A phenylalanine on the target's last helix sits against leucines of the starting binder, at one end of a largely hydrophobic site bordered by arginines. The target is a LysR substrate-binding domain-containing protein from Pseudomonas, possibly just one domain of it, and the binder is a 64-residue minibinder. Every complex described here was modeled, and every outcome is a prediction rather than a measurement.

Target sequence: MRTSPARNGTHLESSCNGPLEALALQESDVAVRIRRPTEAAVVTRHVGDLRIGLYATPELLLRHGVPNTHADLARYPLIGPDRNLAEVMFLEQNGFVCVPERMALRTDDHLAQFAALRAGVGVGVCAEQLARRHGLVRVLPQAVAFSVDVWVAMHGDLRRVRRIGLVFEALGAALSAFLAAPRVN

Starting binder: DDRKTKLYEFPNGTLLITISDEDDEIVNVLVNLTNPFGDAKVYFFDDSGFSPDDFEDLFEELLQ

Co-folded model of the target and the binder:
């Protein structure tokens, strides 16, 4: 069973009788970044972009109608960040105002935001690449649309370590293909 | 070209990328791209004999 030796010896501890114990997960020295690393010792690969918009389930839209303007969102339950002010400000700059009175769910946990989005809890942001594969419907495409670049990175000293180089190359290729999947409007 | 890479997507948006070569060394890589505002953690593990279906609930718990 493998541990993460550089990280205070933390194990994946839960029930000692589950599949989780058998996985022996380790944090990789290969990272996925949203900002290009500027440190000279880092090897990077641009793999594409996440194309972000507002989404909702078809069921939610049947109940509330399809919003035609940003102002219509005042009548919809919303999903968004809780305390991450940088994210709140960024979303507002890109057309999504996170009004606390309308938030059906506030969380900085993006797995929880995505689960709530898929469950029809409200209107929220999602990458097109994820939303299309989960049956989510784009709303207000002219009001909320932006992209973030995605990079794969590792420290350059690790390039010669076969296992780490394998992960860097294969992760980069797989993510590039995933992010480049054809757009359907 | 003697490497095989497969990508699986779980309901919570986690991606599993399996990498194998002709020498039967298998590496599994987990990443989640639901957060477009911050870096994603990348995890790996060796082949454990589990299928992707076995991992769904575990990944939700792990990737909180």
């Amino acid at each position: 069973m493998r541990t993460s030796p550089a990280r205070n010896g933390t194990h994946l501890e839960s029930s000692c009788n589950g599949p989780l114990e058998a996985l022996a997960l380790q944090e990789s020295d290969v990272a996925v970044r949203i900002r290009r690393p500027t440190e000279a010792a880092v090897v990077t690969r641009h793999v594409g972009d996440l194309r972000i918009g507002l989404y909702a389930t078809p069921e939610l839209l049947l109940r509330h109608g399809v919003p035609n303007t940003h102002a219509d969102l005042a009548r919809y339950p919303l999903i968004g960040p809780d305390r991450n002010l940088a994210e709140v400000m960024f979303l507002e700059q890109n057309g999504f105002v996170c009004v606390p009175e309308r938030m059906a769910l506030r969380t900085d946990d993006h797995l929880a935001q995505f689960a709530a989005l898929r469950a029809g809890v409200g209107v929220g942001v999602c990458a097109e690449q994820l939303a299309r594969r989960h049956g989510l419907v784009r709303v207000l495409p002219q009001a909320v649309a932006f992209s973030v670049d995605v990079w794969v990175a590792m420290h350059g000293d690790l390039r010669r370590v076969r296992r780490i180089g394998l992960v860097f190359e294969a992760l980069g290729a797989a993510l590039s293909a995933f992010l480049a999947a054809p757009r359907v409007n | 070209d003697d490497r095989k890479t497969k990508l699986y997507e779980f309901p919570n948006g986690t991606l599993l990328i399996t990498i194998s070569d002709e020498d039967d060394e298998i590496v599994n890589v987990l990443v989640n791209l639901t957060n477009p505002f911050g870096d994603a953690k990348v995890y790996f593990f060796d082949d454990s004999g589990f299928s992707p279906d076995d991992f769904e609930d575990l990944f939700e718990e792990l990737l909180q």

That phenylalanine is target Phe178. Elsewhere, the binder's fourth strand paired with the target backbone at Gln26 and Ser28, and its loop from residues 32 to 41 ran across the site. All edits were to the binder, each round building on the best design so far, the baseline.

## Round 1

Asn35Leu and Phe37Tyr were predicted to impair binding severely. The variant could not be placed reliably on the target. In the baseline's loop, Asn35 hydrogen-bonded to target His110, and Phe37 nestled among target Glu87, Phe90, Leu91 and Phe146. Leucine cannot make that side-chain bond, and tyrosine brings a hydroxyl into mostly nonpolar surroundings; either may have mattered.

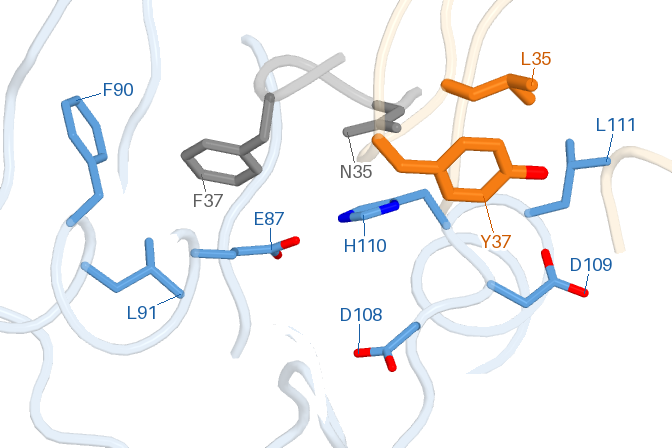
Phe37Tyr and Asn35Leu laid onto the baseline pose near target Phe90, Leu91 and His110, with old side chains gray, new ones orange and target residues blue. Throughout, dashed lines are the polar contacts of just the one model drawn; a bond that most other predictions lack is treated as absent in the text.

## Round 2

With Asn12Gln, Phe50Met and Leu58Ile, the design was expected to be a far weaker binder. These loop positions had touched target Leu111, Pro19 and Ala22, and Pro19 and Leu20, respectively. The substitutions keep polarity but alter length or shape. No dependable complex emerged, so the cause remained unclear.

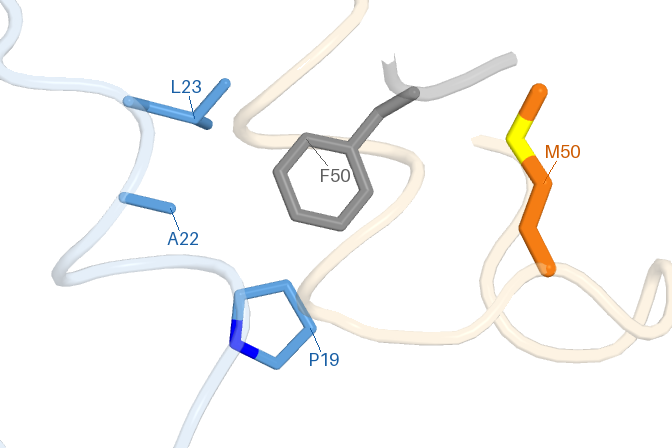
Phe50Met laid onto the baseline pose beside target Pro19, Ala22 and Leu23.

## Round 3

Phe37Glu and Val42Gln were predicted to bind much worse than the baseline, leaving no trustworthy pose. Glutamate replaced the loop's aromatic ring with a negative charge near target Glu87. Val42, in the fourth strand, had lain against target Ser28 and Val32. Both edits made a hydrophobic contact polar, a plausible reason for the loss.

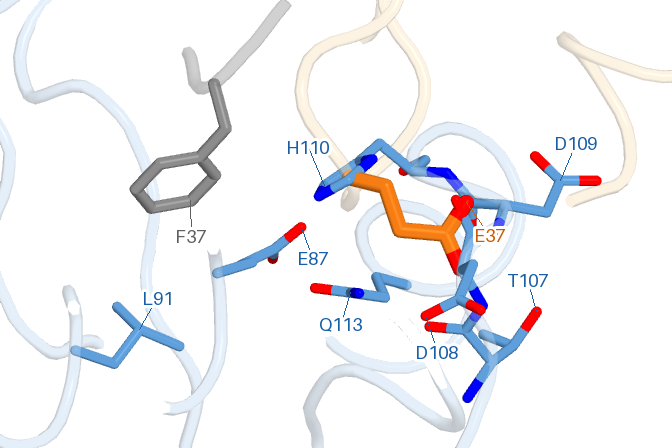
Phe37Glu laid onto the baseline pose near target Glu87, Leu91 and His110.

## Round 4

A large drop in affinity was expected from Glu9Lys, Asn12Tyr and Asp21Glu. Glu9, in the first strand, had formed a salt bridge with target Arg133, which lysine might repel. Tyrosine added bulk to the loop by target Leu111, and glutamate lengthened the second-strand partner of target Arg162. Without a credible pose, these effects could not be separated.

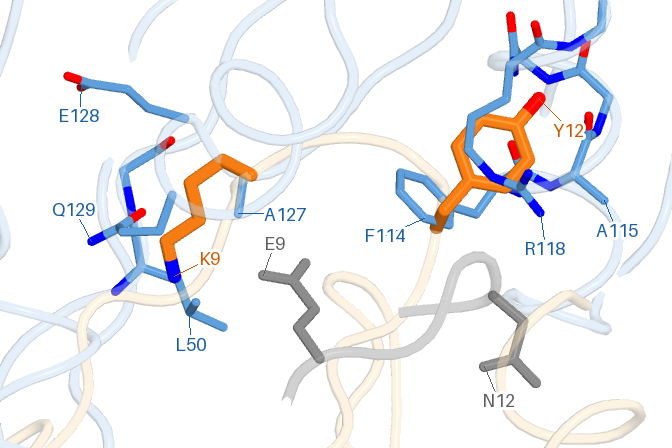
Asn12Tyr and Glu9Lys laid onto the baseline pose, with target Phe114, Arg118 and Glu128 among the residues drawn.

## Round 5

Gly13Ser and Thr34Lys were predicted to impair binding greatly, and the variant had no well-defined placement. Gly13, in the second strand, had only grazed target Phe114 and Leu130, while loop residue Thr34 rested against target His110 and Phe114. Space there may be too tight for a long, charged lysine, or position 13 may need glycine's flexibility.

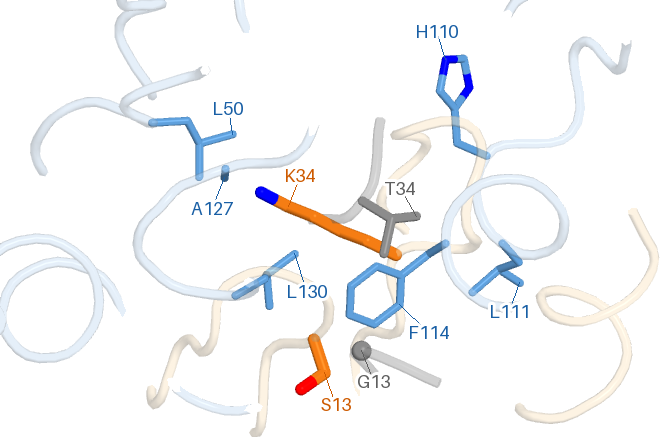
Thr34Lys and Gly13Ser laid onto the baseline pose near target His110, Phe114 and Leu130.

## Round 6

Phe10Asp, Ala40Ser and Asp46Ser gave a design expected to be a weaker binder. First-strand position 10 still only brushed target His134, and Ser40 preserved the loop's backbone hydrogen bonding with target Val32. Ser46, in a later loop, lost the salt bridge to target Arg163 and gained nothing in its place. That uncompensated loss may have contributed, as may removing Phe10's ring from the binder's own fold.

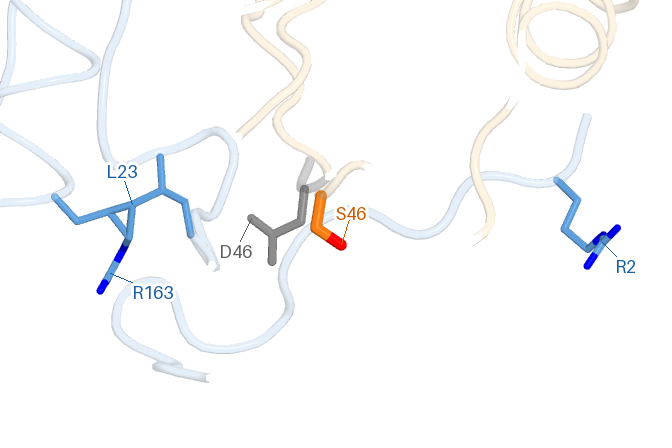
Asp46Ser with target Arg2, Leu23 and Arg163.

## Round 7

The combination of Leu7Asn, Glu9Phe and Leu33Val was expected to reduce affinity sharply. Its pose was unresolved. First-strand Leu7 and loop residue Leu33 had both leaned on target Phe178, with Leu33 also reaching target Leu50. Polar asparagine and shorter valine would plausibly cover that patch poorly, while Phe9 put a bulky ring where glutamate had met target Arg133.

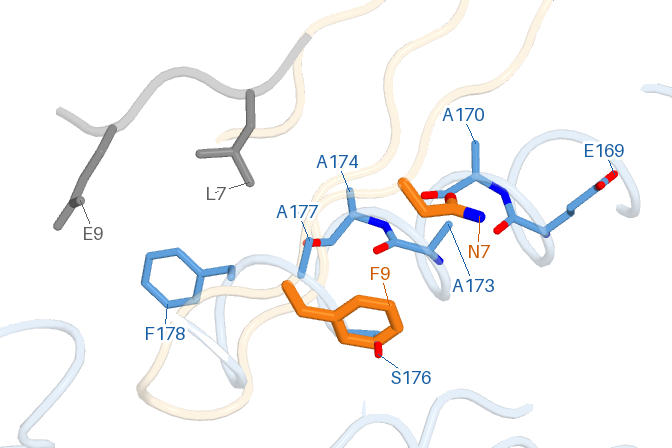
Glu9Phe and Leu7Asn laid onto the baseline pose near target Ala174, Ala177 and Phe178.

## Round 8

For Lys41Arg and Phe44Tyr, the prediction was much worse binding, with no reliable complex. Loop residue Lys41 had scarcely reached target Glu27. Phe44, in the fourth strand, had lain over target Gln26 and Ser28, its backbone bonded to Gln26. Both edits are conservative, and the old contacts do not explain so large an effect.

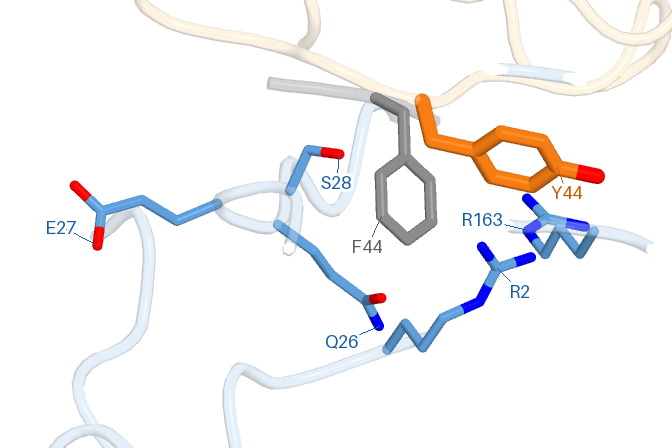
Phe44Tyr laid onto the baseline pose near target Gln26, Ser28 and Arg163.

## Round 9

Phe44Ile, Phe45Ile and Gln64Gly were predicted to improve binding. In the fourth strand, Ile44 kept the backbone bond to target Gln26, and its side chain met target Ser28 and Val167. Ile45 retained target Leu23 but let go of Leu25. Terminal Gly64 gave up only faint contacts with target Asp109 and Leu111.

Binder Asp46 traded its salt bridge with target Arg163 for backbone hydrogen bonding with target Ala24, extending the pairing between the chains. Beta-branched isoleucine favors strands, which may explain this, though no edit was tested alone. All three entered the baseline.

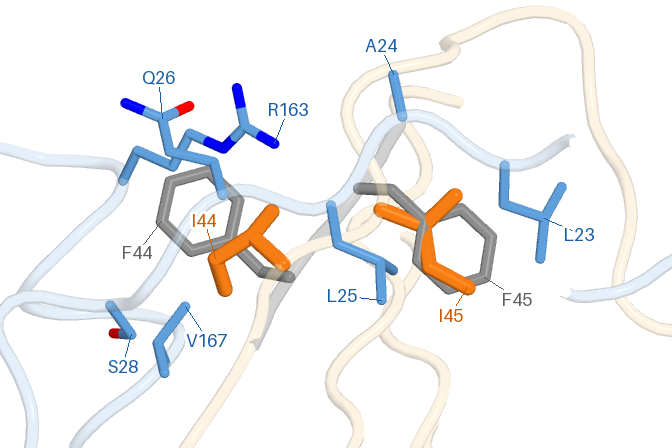
Phe44Ile and Phe45Ile with target Leu23, Ala24, Gln26, Ser28 and Val167.

## Round 10

Glu9Leu and Gly38Glu were expected to enhance affinity. First-strand Leu9 gave up the salt bridge to target Arg133 and the contact with Phe178, lying instead against Arg133 and His134. Leucine may suit the arginine's nonpolar stem and the histidine ring. Loop residue Glu38 only skimmed target Ile34 and Asn84.

Binder Phe10, Ile17 and Thr34 also gained contacts with target Leu20, Leu171 and Leu130, respectively, while binder Leu33 left Phe178. The benefit may therefore have been spread across the interface. Both edits were carried forward.

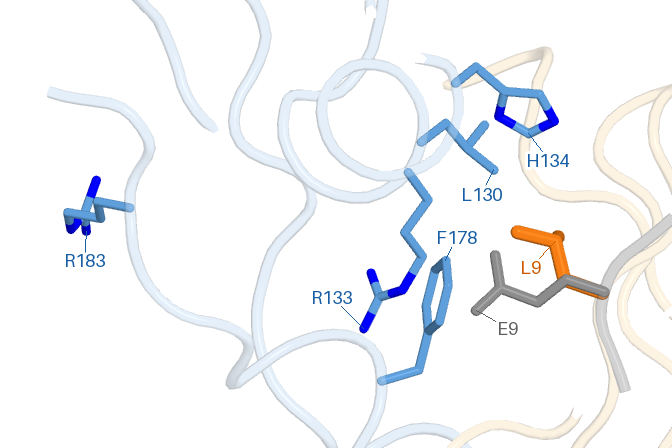
Glu9Leu with target Leu130, Arg133, His134 and Phe178.

## Round 11

Glu25Phe and Asp39Leu were predicted to make a much weaker binder. Third-strand Phe25 touched target Arg163 and Leu166 but forfeited the salt bridge to Arg163. Loop residue Asp39 had held a salt bridge with target Arg33 and a hydrogen bond to the backbone of target Ile34. Leucine lost both, settling against target Val32, Ile34 and Val150, and the binder shifted. The new hydrophobic contacts apparently could not replace the polar ones.

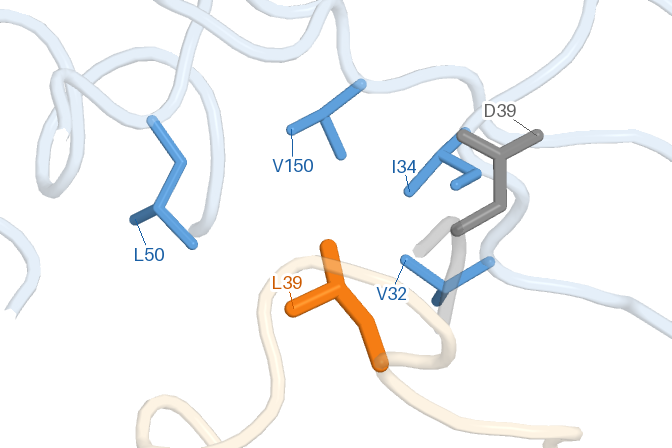
Asp39Leu near target Val32, Ile34 and Val150, with the old binder laid onto the new pose.

## Round 12

Ala40Trp and Ile45Phe were expected to reduce affinity substantially. Trp40 kept the loop's backbone bonding with target Val32 and reached target Leu50 and Val150, while fourth-strand Phe45 regained target Leu25. However, the pose moved, and binder Leu7 and Leu15 both came off target Phe178. The large indole may have wedged the chains out of register, although the return to Phe45 could share the blame.

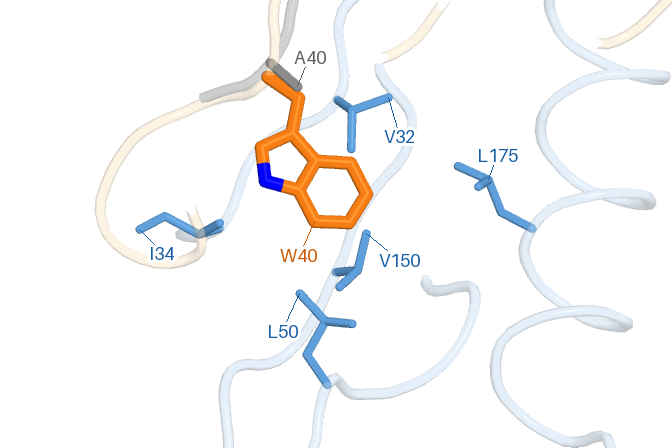
Ala40Trp with target Val32, Leu50 and Val150.

## Round 13

With Leu30Val and Asn32Phe, binding was predicted to be far worse. Third-strand Leu30 had reached target Leu20 and Leu25, whereas the shorter valine held neither. Loop residue Phe32 made firmer contact with target Leu111 than asparagine had, but binder Leu33 and Thr34 lost target Leu50 and Leu130, respectively. The ring may have disturbed the loop while valine left a gap.

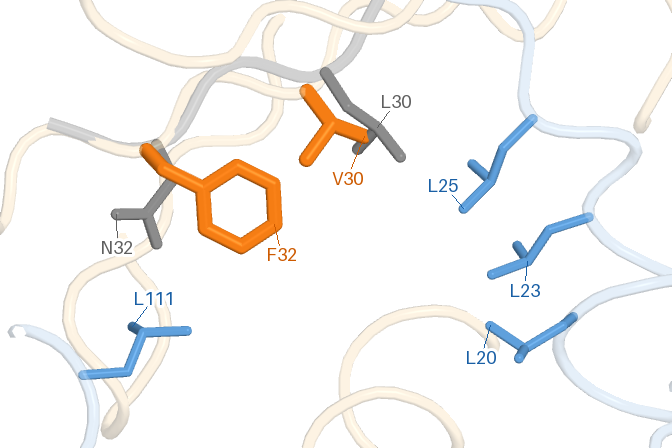
Leu30Val and Asn32Phe with target Leu20, Leu25 and Leu111.

## Round 14

Leu7Phe, Leu9Asn and Leu33Val were predicted to impair binding heavily, and no convincing complex formed. The first-strand leucines had covered target Phe178, Arg133 and His134, and loop residue Leu33 had met target Leu50. Each replacement changed size or polarity at a nonpolar contact. Leu33Val also featured in round 7, which casts suspicion on it without isolating it.

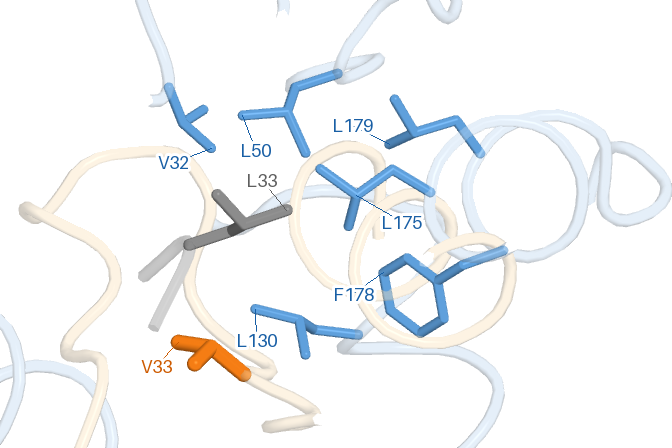
Leu33Val laid onto the baseline pose near target Leu50, Leu175 and Phe178.

## Round 15

Ile26Arg, Asp39Asn and Ala40Ser left predicted binding essentially unchanged, and were not adopted. Third-strand position 26 stayed clear of the target. In the loop, Asn39 lost the salt bridge with target Arg33 but still touched it and kept the hydrogen bond to target Ile34. Compared with round 11, this suggests that the hydrogen bond matters more than the charge. Ser40 again maintained the contacts with target Val32, making it an unlikely culprit in round 6.

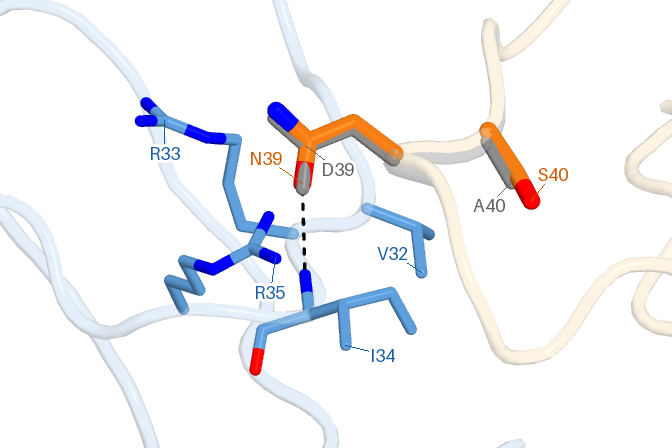
Asp39Asn and Ala40Ser with target Val32, Arg33 and Ile34.

## Round 16

Arg3Lys and Glu38Ser were expected to make little difference to affinity. Near the N-terminus, Lys3 still touched target Leu166 but lacked the salt bridge to target Glu169. Loop residue Ser38 remained marginal, just reaching target Ile34. Neither the bridge nor Glu38 appeared essential, which tentatively points to Leu9 as the useful edit of round 10. The baseline stood.

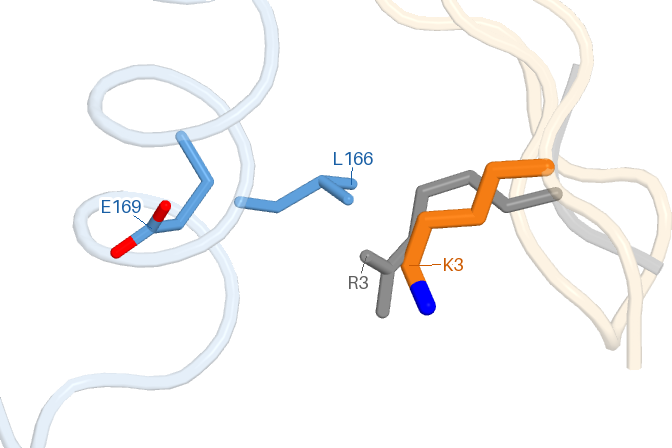
Arg3Lys with target Leu166 and Glu169.

## Round 17

The design with Leu7Met, Pro11Ser and Glu38Gln was predicted to bind about as well as the baseline, which was retained. First-strand Met7 kept target Phe178 and added Ala174, so a flexible hydrophobic chain seemed acceptable there. In the loops, Ser11 kept the backbone hydrogen bond to target Arg118 but lost the one to His134, and Gln38 stayed at the fringe of target Ile34.

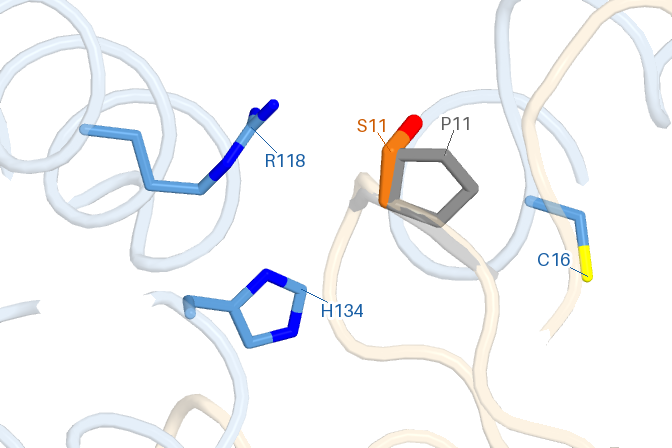
Pro11Ser with target Cys16, Arg118 and His134.

## Round 18

Pro36Arg and Asp39Pro were expected to yield a far weaker binder. Arg36 retained target Ile52 and added contacts with target His110 and Val125, a salt bridge to Glu87 and a hydrogen bond to Gln113. Pro39 still touched target Arg33 but lost both the salt bridge and the bond to target Ile34, and the pose shifted. Removing one proline and introducing another probably reshaped the loop, outweighing the arginine's gains.

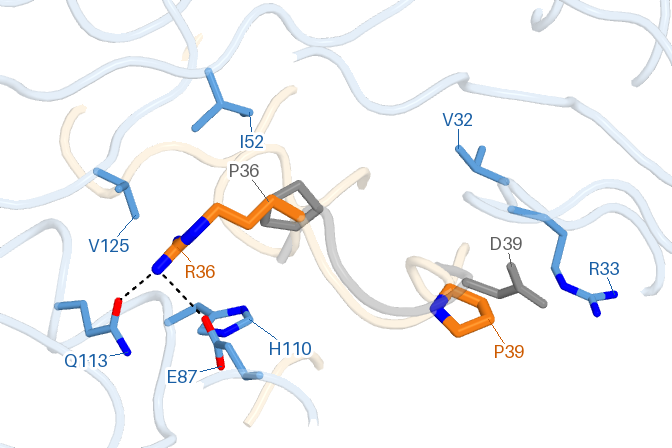
Pro36Arg and Asp39Pro with target Arg33, Ile52, Glu87 and Gln113.

## The resulting design

The best design came from round 10 and carried Glu9Leu, Gly38Glu, Phe44Ile, Phe45Ile and Gln64Gly. It was predicted to bind better than the start, with a confidently modeled interface.

Final binder: DDRKTKLYLFPNGTLLITISDEDDEIVNVLVNLTNPFEDAKVYIIDDSGFSPDDFEDLFEELLG

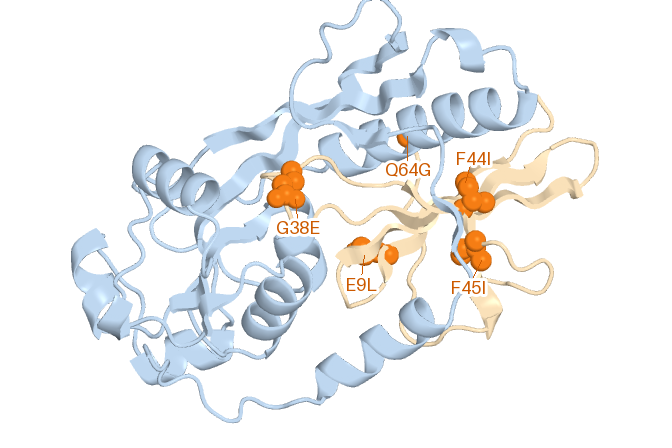
The whole final complex, with the target pale blue, the binder pale orange and side chains that differ from the start shown as orange spheres.

## What the predictions favor

Because edits always came in groups, these preferences are inferences. The predictions favored backbone pairing of binder positions 40, 42, 44 and 46 with target Val32, Ser28, Gln26 and Ala24. That stretch suited a small residue at 40, valine at 42 and isoleucines at 44 and 45.

They also favored medium-sized hydrophobic side chains on the binder: leucine or methionine at 7 and leucine at 15 for target Phe178, leucine at 9 for Arg133 and His134, at 30 for Leu20 and Leu25, and at 33 for Leu50. The unedited Ile17 and Ile19 covered the target helix from Leu166 to Ala174.

In the binder's long loop, the best models kept Thr34 and Asn35 by target His110, Pro36 against Ile52, and Phe37 among Phe90, Leu91 and Phe146. Position 39 suited aspartate or asparagine, able to hydrogen-bond to the backbone of target Ile34. Binder positions 3, 11, 26 and 38 tolerated the substitutions tried.

The predictions argued against shortening the binder's interface leucines, making its hydrophobic contacts polar, or crowding positions 32 to 40 with larger side chains, even when those made new contacts of their own.